Redesigning a minibinder against a VTC domain-containing protein

The target is a VTC domain-containing protein from an Actinomycetes bacterium.

Target sequence: MSFRIEQKLQVVQSQMPVILDWIFSNGAVPLYPRRRINSIYFDTSSLHMYHDSNEGSLPRKKVRIRCYGECNHDSGDHFLETKISSVEGRYKTVEKCRDANRTRRLGAIDLQYGDIRPVLEVSYLREYFQVKDVRLTIDTNITYRSSEPLRVGRFVVPDENIAVEVKAPNETSLDYLGNEFPFPRIRFSKYARAIEALSIQILARNG

Starting binder, 78 residues: MDEKAERRMMSLIYYVRYVVDKVDRDGDVEKYADELEEAARRFAKIKDPAERRAVGEKIAEEFPDHPFLIDYLYGSDD

A model of the two together, with the target as the first chain:
């Protein structure tokens, strides 16, 4: 049985000095070198995965191809990640993508959703910290880019919010953060925010 | 340098890096002047000469290609 608790926090950019002062005054140590994370999200032409996520439908999925560093789409290792939410729980699978370029161009077939294709790319810098018995990541410099061929007006859209993810072994460790750090506890989905920030129309192109 | 001073240095260095990342993303220093001034105010509050030197050396080491930082941190208003 997993005893890990995960919380996502959305923090406005003016609070960045407060986050940094707080974690370092509490003895934060970097766990890993920071890295750029680049994710291509897949969905149906009608954005069924996006809509399911907004409605809280079960079962639902998020599908993405992820790479790390200053990779381009032709180089470096790419990982196919599927995040599934169901009545039985939440699951994540990660497997190395054998031909990421082909999947990016041609899409894939999902057993639940049918044909899925690239919709958008999310990029950000992730910092990894240990603070006491809590693992904490800080995602900054978040940007969104549409995969649509005709992207008139907006090429890359920044999200100035900061995403903080906390993984704690128990509720006592999490309560310590929640009471002393003035973060709103807001559900945060980079995919959903990217859809909205890029003004990708909710009306399906074929409907 | 004591542990508390090192923790303060790390907080400031990570904040400068956060701001520099945004400057580099947008290619626009002036857009982030308020954030750079915040970093400068925090740097100016360092009264211990040894701590100030260590922070300045770390900034030079971490950001060798960002000369505008000198203008903000040292207040060159001449």
């Amino acid at each position: 049985m997993s005893f890990r608790i995960e919380q996502k926090l959305q923090v406005v950019q003016s609070q960045m000095p407060v986050i940094l002062d707080w974690i370092f005054s509490n003895g934060a140590v970097p766990l890993y070198p920071r890295r750029r994370i680049n994710s291509i999200y897949f969905d149906t032409s009608s954005l069924h995965m996006y809509h399911d996520s907004n409605e809280g439908s079960l079962p639902r999925k998020k599908v993405r191809i992820r790479c790390y560093g200053e990779c381009n789409h032709d180089s470096g290792d790419h990982f196919l990640e599927t995040k599934i939410s169901s009545v039985e729980g939440r699951y994540k699978t990660v497997e190395k993508c054998r031909d990421a370029n082909r999947t990016r161009r041609l899409g894939a077939i999902d057993l639940q959703y049918g044909d899925i294709r690239p919709v958008l790319e999310v990029s950000y810098l992730r910092e990894y910290f240990q603070v006491k018995d809590v693992r904490l990541t800080i995602d900054t410099n978040i940007t969104y880019r549409s995969s649509e061929p005709l992207r008139v007006g907006r090429f890359v859209v920044p999200d100035e919010n900061i995403a903080v993810e906390v993984k704690a072994p128990n509720e006592t460790s999490l309560d310590y953060l929640g009471n002393e750090f003035p973060f709103p506890r807001i559900r945060f989905s980079k995919y959903a925010r990217a859809i909205e920030a890029l003004s990708i129309q909710i009306l399906a192109r074929n409907g | 340098m004591d542990e508390k001073a090192e923790r303060r240095m790390m907080s400031l260095i990570y904040y400068v890096r956060y701001v520099v990342d945004k400057v580099d993303r947008d290619g626009d220093v002036e857009k982030y002047a308020d954030e750079l001034e915040e970093a400068a105010r925090r740097f100016a509050k360092i009264k211990d000469p040894a701590e100030r030197r260590a922070v300045g050396e770390k900034i030079a080491e971490e950001f060798p290609d960002h000369p505008f930082l000198i203008d903000y941190l040292y207040g060159s208003d001449d």

All structures and binding outcomes here are computed predictions, with no measurements behind them.

The first candidate, R7N/S11A/Y18F/K45R, makes predicted binding stronger. On the binder's first helix, Asn7 rests against target Phe24 as Arg7 did, but its hydrogen bond shifts from the backbone of target Ser25 to that of Phe24. Ala11 trades serine's contact with Phe24 and hydrogen bonds to target Asp21 for nonpolar contact with target Leu20. Phe18 keeps the tyrosine's target neighbours, Met16, Thr140 and Ile162, and also touches Gln13. Position 45, on the second helix, has no lasting contact before or after. No single replacement can take the credit, and all four carry forward.

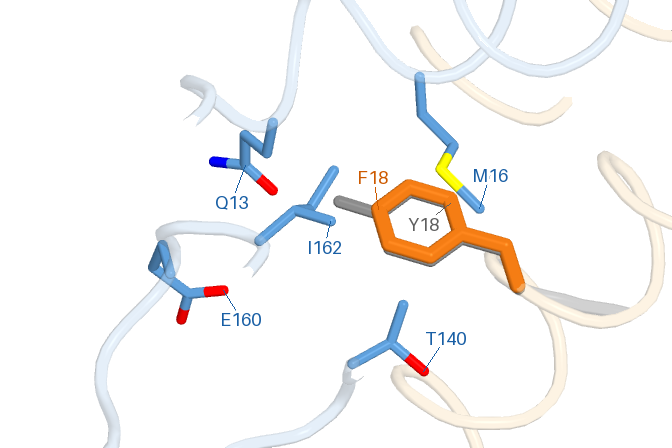
Y18F, with the old side chain in gray, the new one in orange, and target Gln13, Met16, Thr140, Glu160 and Ile162 in blue. Here and below, any dashes link polar atoms that lie close in one sampled model; some don't hold up in repeat predictions, and the text doesn't count them.

After E38M, the binder is predicted to hold on to the target much more tightly than the best design so far does. Glu38, on the second helix, had no stable partner on the target, whereas methionine reaches target Pro17. A flexible, nonpolar side chain plausibly suits the proline ring better than a charged one. Met38 is kept.

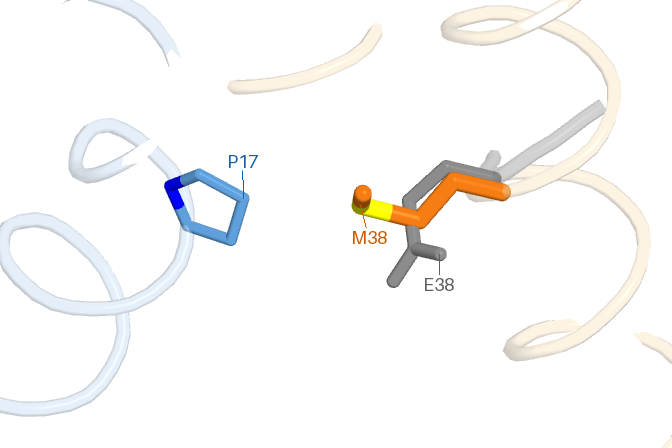
E38M beside target Pro17.

The modelled complex suggests that N7M greatly loosens binding relative to the best design so far. Methionine still lies against target Phe24, but it cannot make asparagine's hydrogen bond to that residue's backbone. This end of the binder's helix appears to need a polar anchor as well as packing, and Asn7 stays.

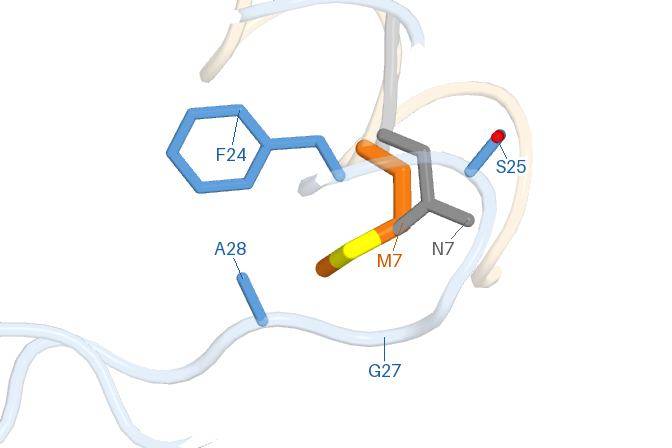
N7M with target Phe24, Ser25, Gly27 and Ala28.

Our model estimates that M10W/A11F/Y14M/Y15V sharply diminishes binding. The original first-helix residues cover a largely hydrophobic stretch of the target: Met10 meets its Phe24, Ala11 its Leu20, Tyr14 its Leu20, Phe24, Glu127 and Phe129, and Tyr15 its Met16, Pro17 and Leu20. The candidate cannot be placed reliably, so its contacts are unknown. Redistributing so much bulk may spoil the fit, and the set is dropped.

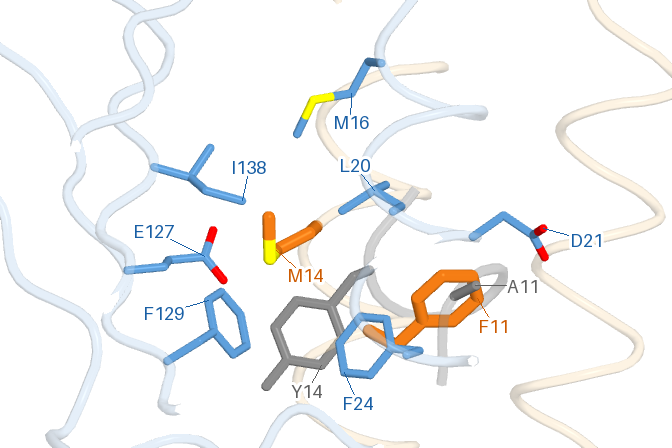
Y14M and A11F with target residues including Met16, Leu20, Phe24, Glu127 and Phe129.

For Y15R/D21S/K22Y/R25E, the computed verdict is strongly detrimental. Besides removing Tyr15, it rewrites a charged stretch of the first helix. In the best design so far, binder Asp21 forms a salt bridge with target Arg34, while binder Lys22 and Arg25 pair with target Glu160. The candidate adopts a different pose in which none of the new residues holds a contact. Lost charge pairing and lost packing could both contribute, and nothing is kept.

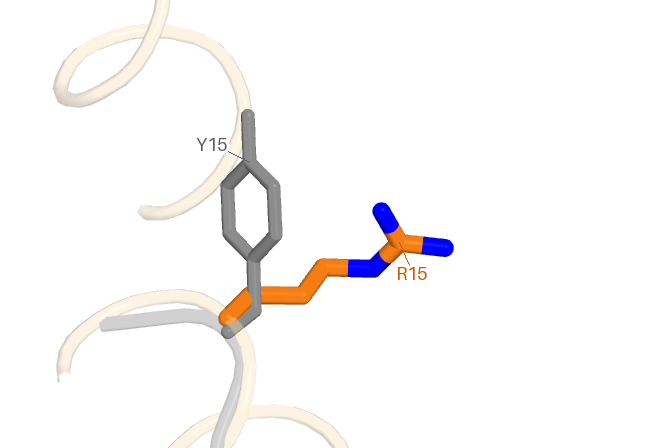
Y15R, with the old binder laid onto the new pose and no target residue near enough to draw.

The Y15F candidate is predicted to bind far less tightly than the best design so far. Only a hydroxyl group is removed, yet the model no longer finds a trustworthy arrangement for the complex. Tyr15 lies across target Met16, Pro17 and Leu20 with no evident hydrogen bond to the target, so the contacts do not explain the loss. The tyrosine remains.

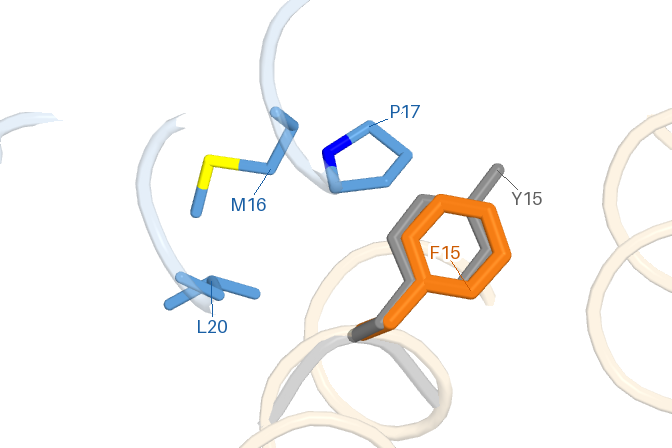
Y15F laid onto the earlier design's pose, with target Met16, Pro17 and Leu20.

A11G/Y14M/R17A/M38Q makes predicted binding much weaker. The replacements remove the methyl group facing target Leu20, the broad ring of binder Tyr14 and the salt bridge from binder Arg17 to target Glu127, and they turn the residue by target Pro17 polar. Glycine also tends to destabilize helices. With no dependable pose, these possible causes cannot be separated, and the candidate is set aside.

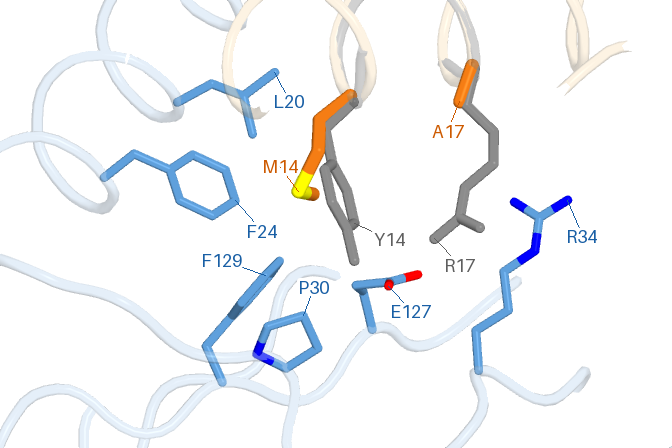
Y14M and R17A laid onto the earlier design's pose, with target Leu20, Phe24, Pro30, Arg34, Glu127 and Phe129.

After R25Y, the binder is expected to hold the target more loosely than the best design so far does. Arg25 leans on target Asn141 and forms a salt bridge with target Glu160. Tyrosine gives up both for a hydrogen bond to target Thr143, apparently a poor exchange, perhaps because its stiff ring cannot settle against Asn141. Arg25 is retained.

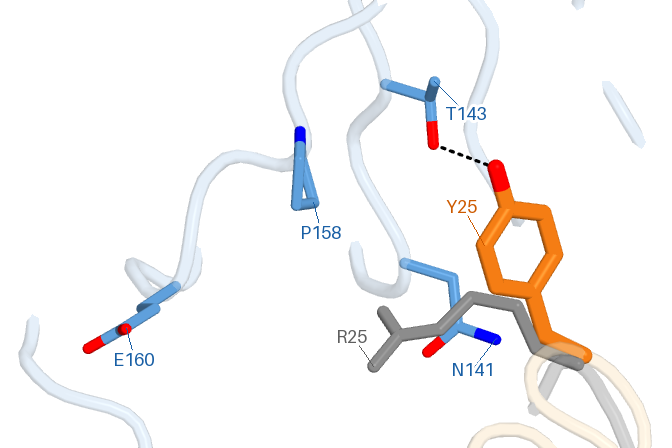
R25Y with target Asn141, Thr143, Pro158 and Glu160.

The modelled complex suggests that F18Y leaves binding about the same as in the best design so far. This restores the starting residue, and either ring sits against target Met16, Thr140 and Ile162. The hydroxyl seems to matter little here, which hints that the first candidate's gain came from its other replacements. Phe18 stays.

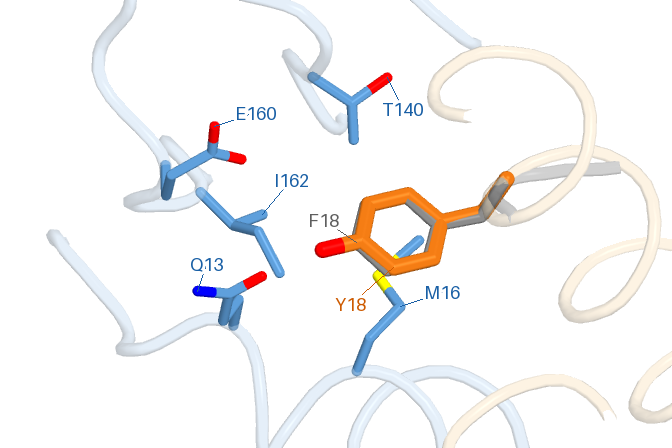
F18Y with target Gln13, Met16, Thr140, Glu160 and Ile162.

Our model estimates that R17K/F18R/K22R/M38F greatly diminishes binding. The binder shifts to another pose, and all the replaced positions lose their hold, including the salt bridges to target Glu127 and Glu160. Positions 17 and 22 keep their charge, but Arg18 puts a new charge where a ring met target Met16 and Ile162. That is a plausible problem, though it is not tested alone. The set is discarded.

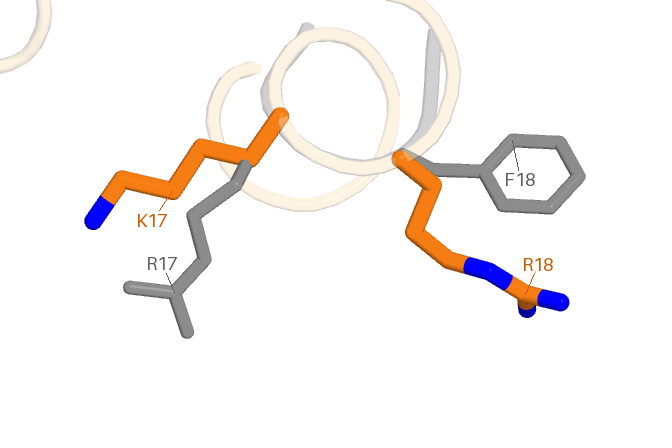
F18R and R17K, with the old binder laid onto the new pose and no target residue close enough to show.

For R17E/D21Q/K22Q/R25E, the predicted effect is severely detrimental. Binder positions 17 and 25 now carry the same charge as their former partners, target Glu127 and Glu160, while the glutamines cannot form the salt bridges of binder Asp21 and Lys22. The binder sits differently, with none of these residues steadily engaged. Matching charges probably help orient the helix, and the originals remain.

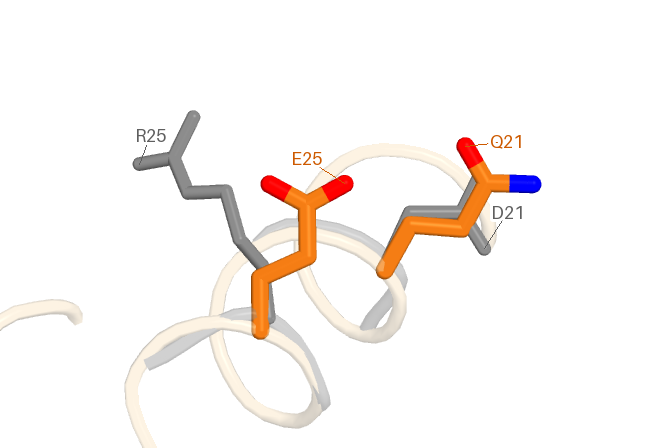
D21Q and R25E, with the old binder overlaid on the new pose and no target residue within drawing range.

The N7E candidate is computed to bind much less tightly than the best design so far. The pose changes, and position 7 loses both its packing against target Phe24 and its hydrogen bond to the backbone there. Like methionine, a charged glutamate side chain cannot donate a hydrogen bond, which may explain why both fare poorly. Asn7 is kept.

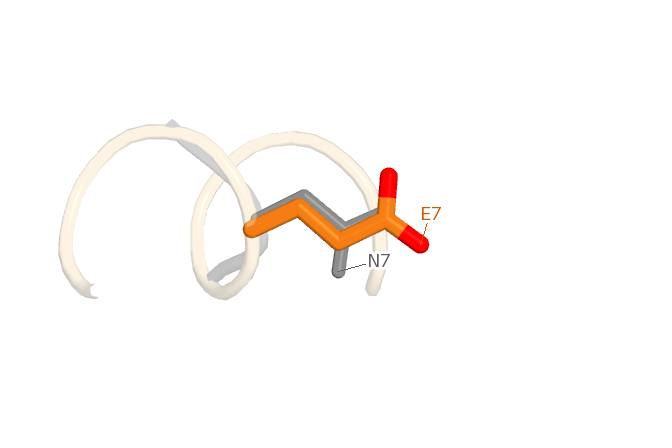
N7E, with the old binder laid onto the new pose and no target residue near enough to appear.

R25Q makes predicted binding essentially no different. Glutamine loses the salt bridge to target Glu160 but stays against target Asn141 and hydrogen bonds to it. Taken with the tyrosine result, this suggests that the charge at position 25 is dispensable if the side chain engages Asn141 well. With no clear gain, Arg25 stays.

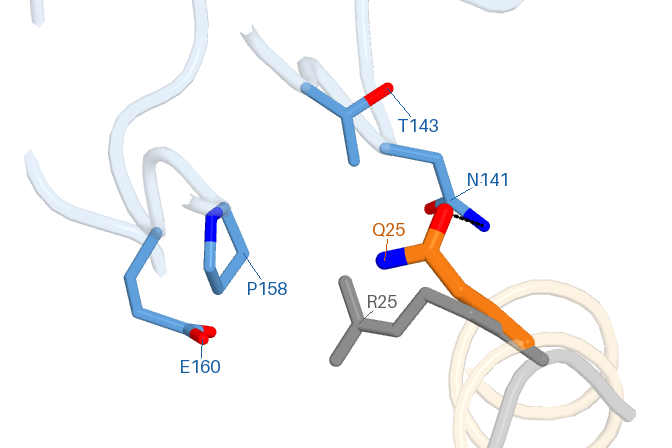
R25Q with target Asn141, Thr143, Pro158 and Glu160.

After K22Y, the modelled binder holds on far more loosely than the best design so far. Lys22 hydrogen bonds to target Gln13 and pairs with target Glu160. Tyrosine instead lies against target Gln13, Thr140 and Asn141 and hydrogen bonds to the Asn141 backbone. The added packing apparently cannot make up for lysine's charged tip, so the replacement is dropped.

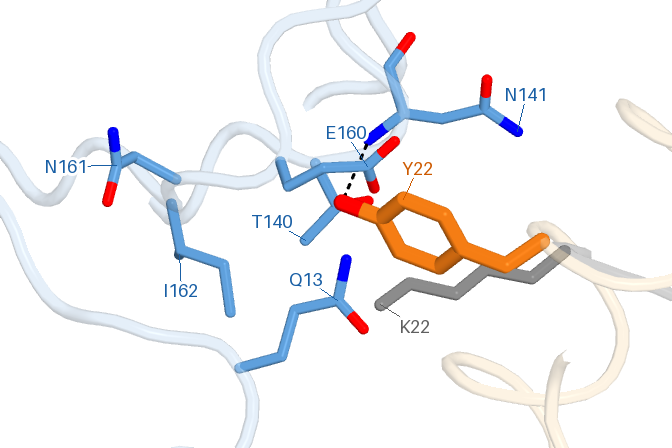
K22Y with target Gln13, Thr140, Asn141, Glu160, Asn161 and Ile162.

The modelled complex suggests that Y14V loosens binding considerably. Valine still touches Leu20 and Phe24 on the target's helix but no longer reaches Glu127 and Phe129 on its strand. The likely lesson is that hydrophobicity alone is insufficient here, and the side chain must be large enough to span both. Tyr14 remains.

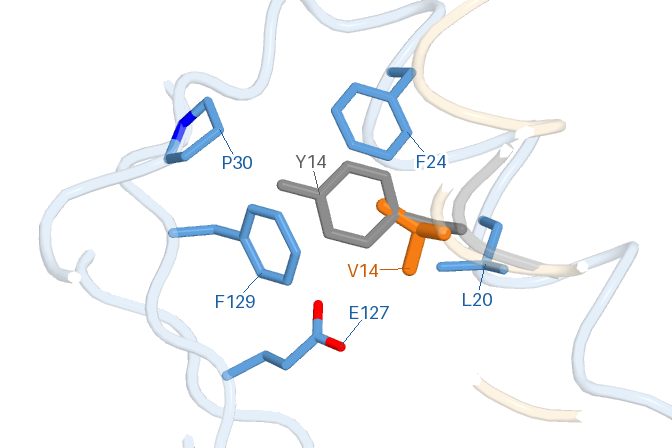
Y14V with target Leu20, Phe24, Pro30, Glu127 and Phe129.

Our model estimates that A33R boosts binding over the best design so far. Position 33 is on the binder's second helix, and neither alanine nor arginine makes a persistent contact with the target. The contacts therefore do not explain the gain, although an indirect effect on the binder's shape or charge is possible. Arg33 carries forward.

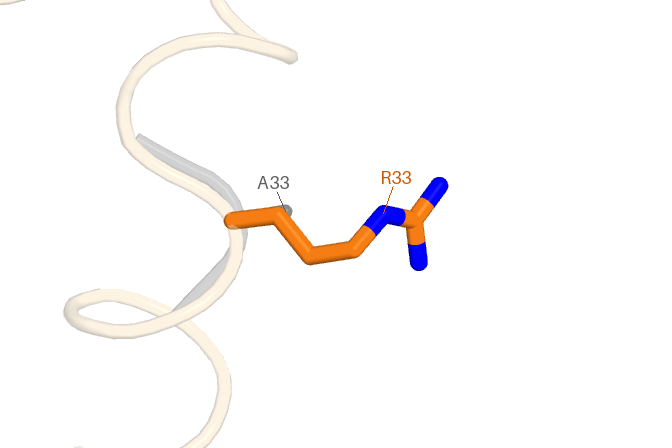
A33R, with no target residue close enough to draw.

For D21W, the computed verdict is strongly detrimental. Tryptophan preserves the contact with target Leu125 and the backbone hydrogen bond to target Asn141, and it lies against target Arg34 and Glu127. However, the salt bridge to Arg34 disappears. Binder Arg17, one turn away, also loses its salt bridge to Glu127 and its contact with Arg34. The bulky ring probably crowds out this neighbour, at a cost that outweighs any relief from separating the like-charged arginines. Binder Asp21 stays.

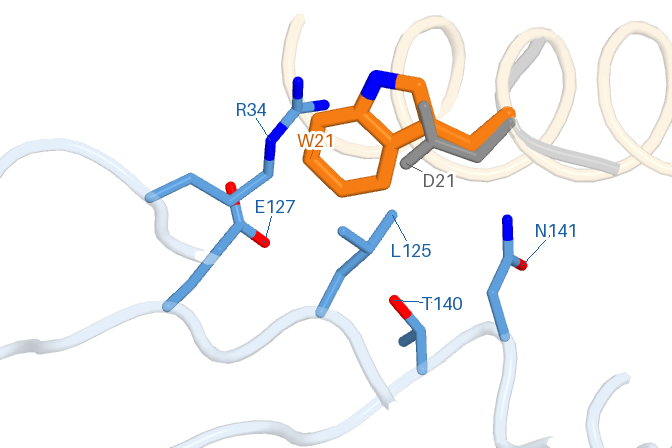
D21W with target Arg34, Leu125, Glu127, Thr140 and Asn141.

The best design overall is R7N/S11A/Y18F/A33R/E38M/K45R. It is predicted to bind far better than the starting design, and its interface is modelled with confidence.

Final sequence: MDEKAENRMMALIYYVRFVVDKVDRDGDVEKYRDELEMAARRFARIKDPAERRAVGEKIAEEFPDHPFLIDYLYGSDD

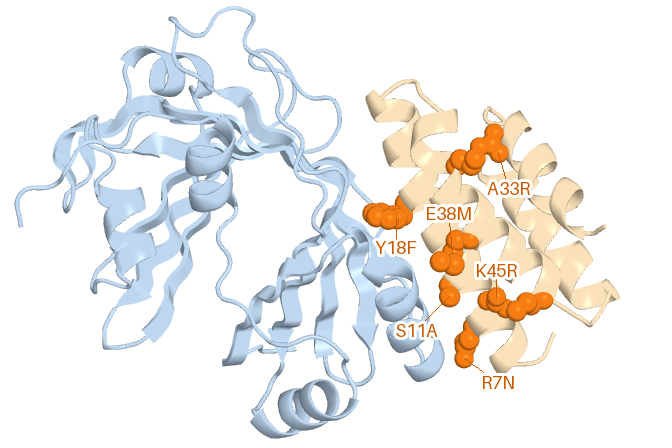
The whole final complex, with the target in pale blue, the binder in pale orange and the side chains that differ from the start as orange spheres.

The predictions favor a binder whose first helix covers the target's hydrophobic surface with aromatic rings. Binder Tyr14 spans target Leu20, Phe24, Glu127 and Phe129. Binder Tyr15 covers target Met16, Pro17 and Leu20, where even phenylalanine is a poor substitute, while position 18 accepts either ring against target Met16, Thr140 and Ile162. Binder Met10 and Ala11 fill out this face, though neither is tested alone. At position 7, the predictions favor a side chain such as asparagine that can hydrogen bond to the target backbone near Phe24.

Further along the helix, they favor complementary charges: binder Arg17 with target Glu127, binder Asp21 with target Arg34, and binder Lys22 with target Glu160. Position 25 takes arginine or glutamine, both flexible polar residues that reach target Asn141. On the second helix, binder Arg42 pairs with target Asp21, and Met38 and Arg33 are both favored. Their roles are less clear, since Arg33 has no direct partner and the contact between Met38 and target Pro17 is not a steady feature of the final model.

The predictions argue against shrinking Tyr14, giving up the hydrogen bond at position 7, reversing or neutralizing the charged stretch wholesale, and putting aromatic rings at binder positions 21, 22 or 25, even when those rings make new contacts.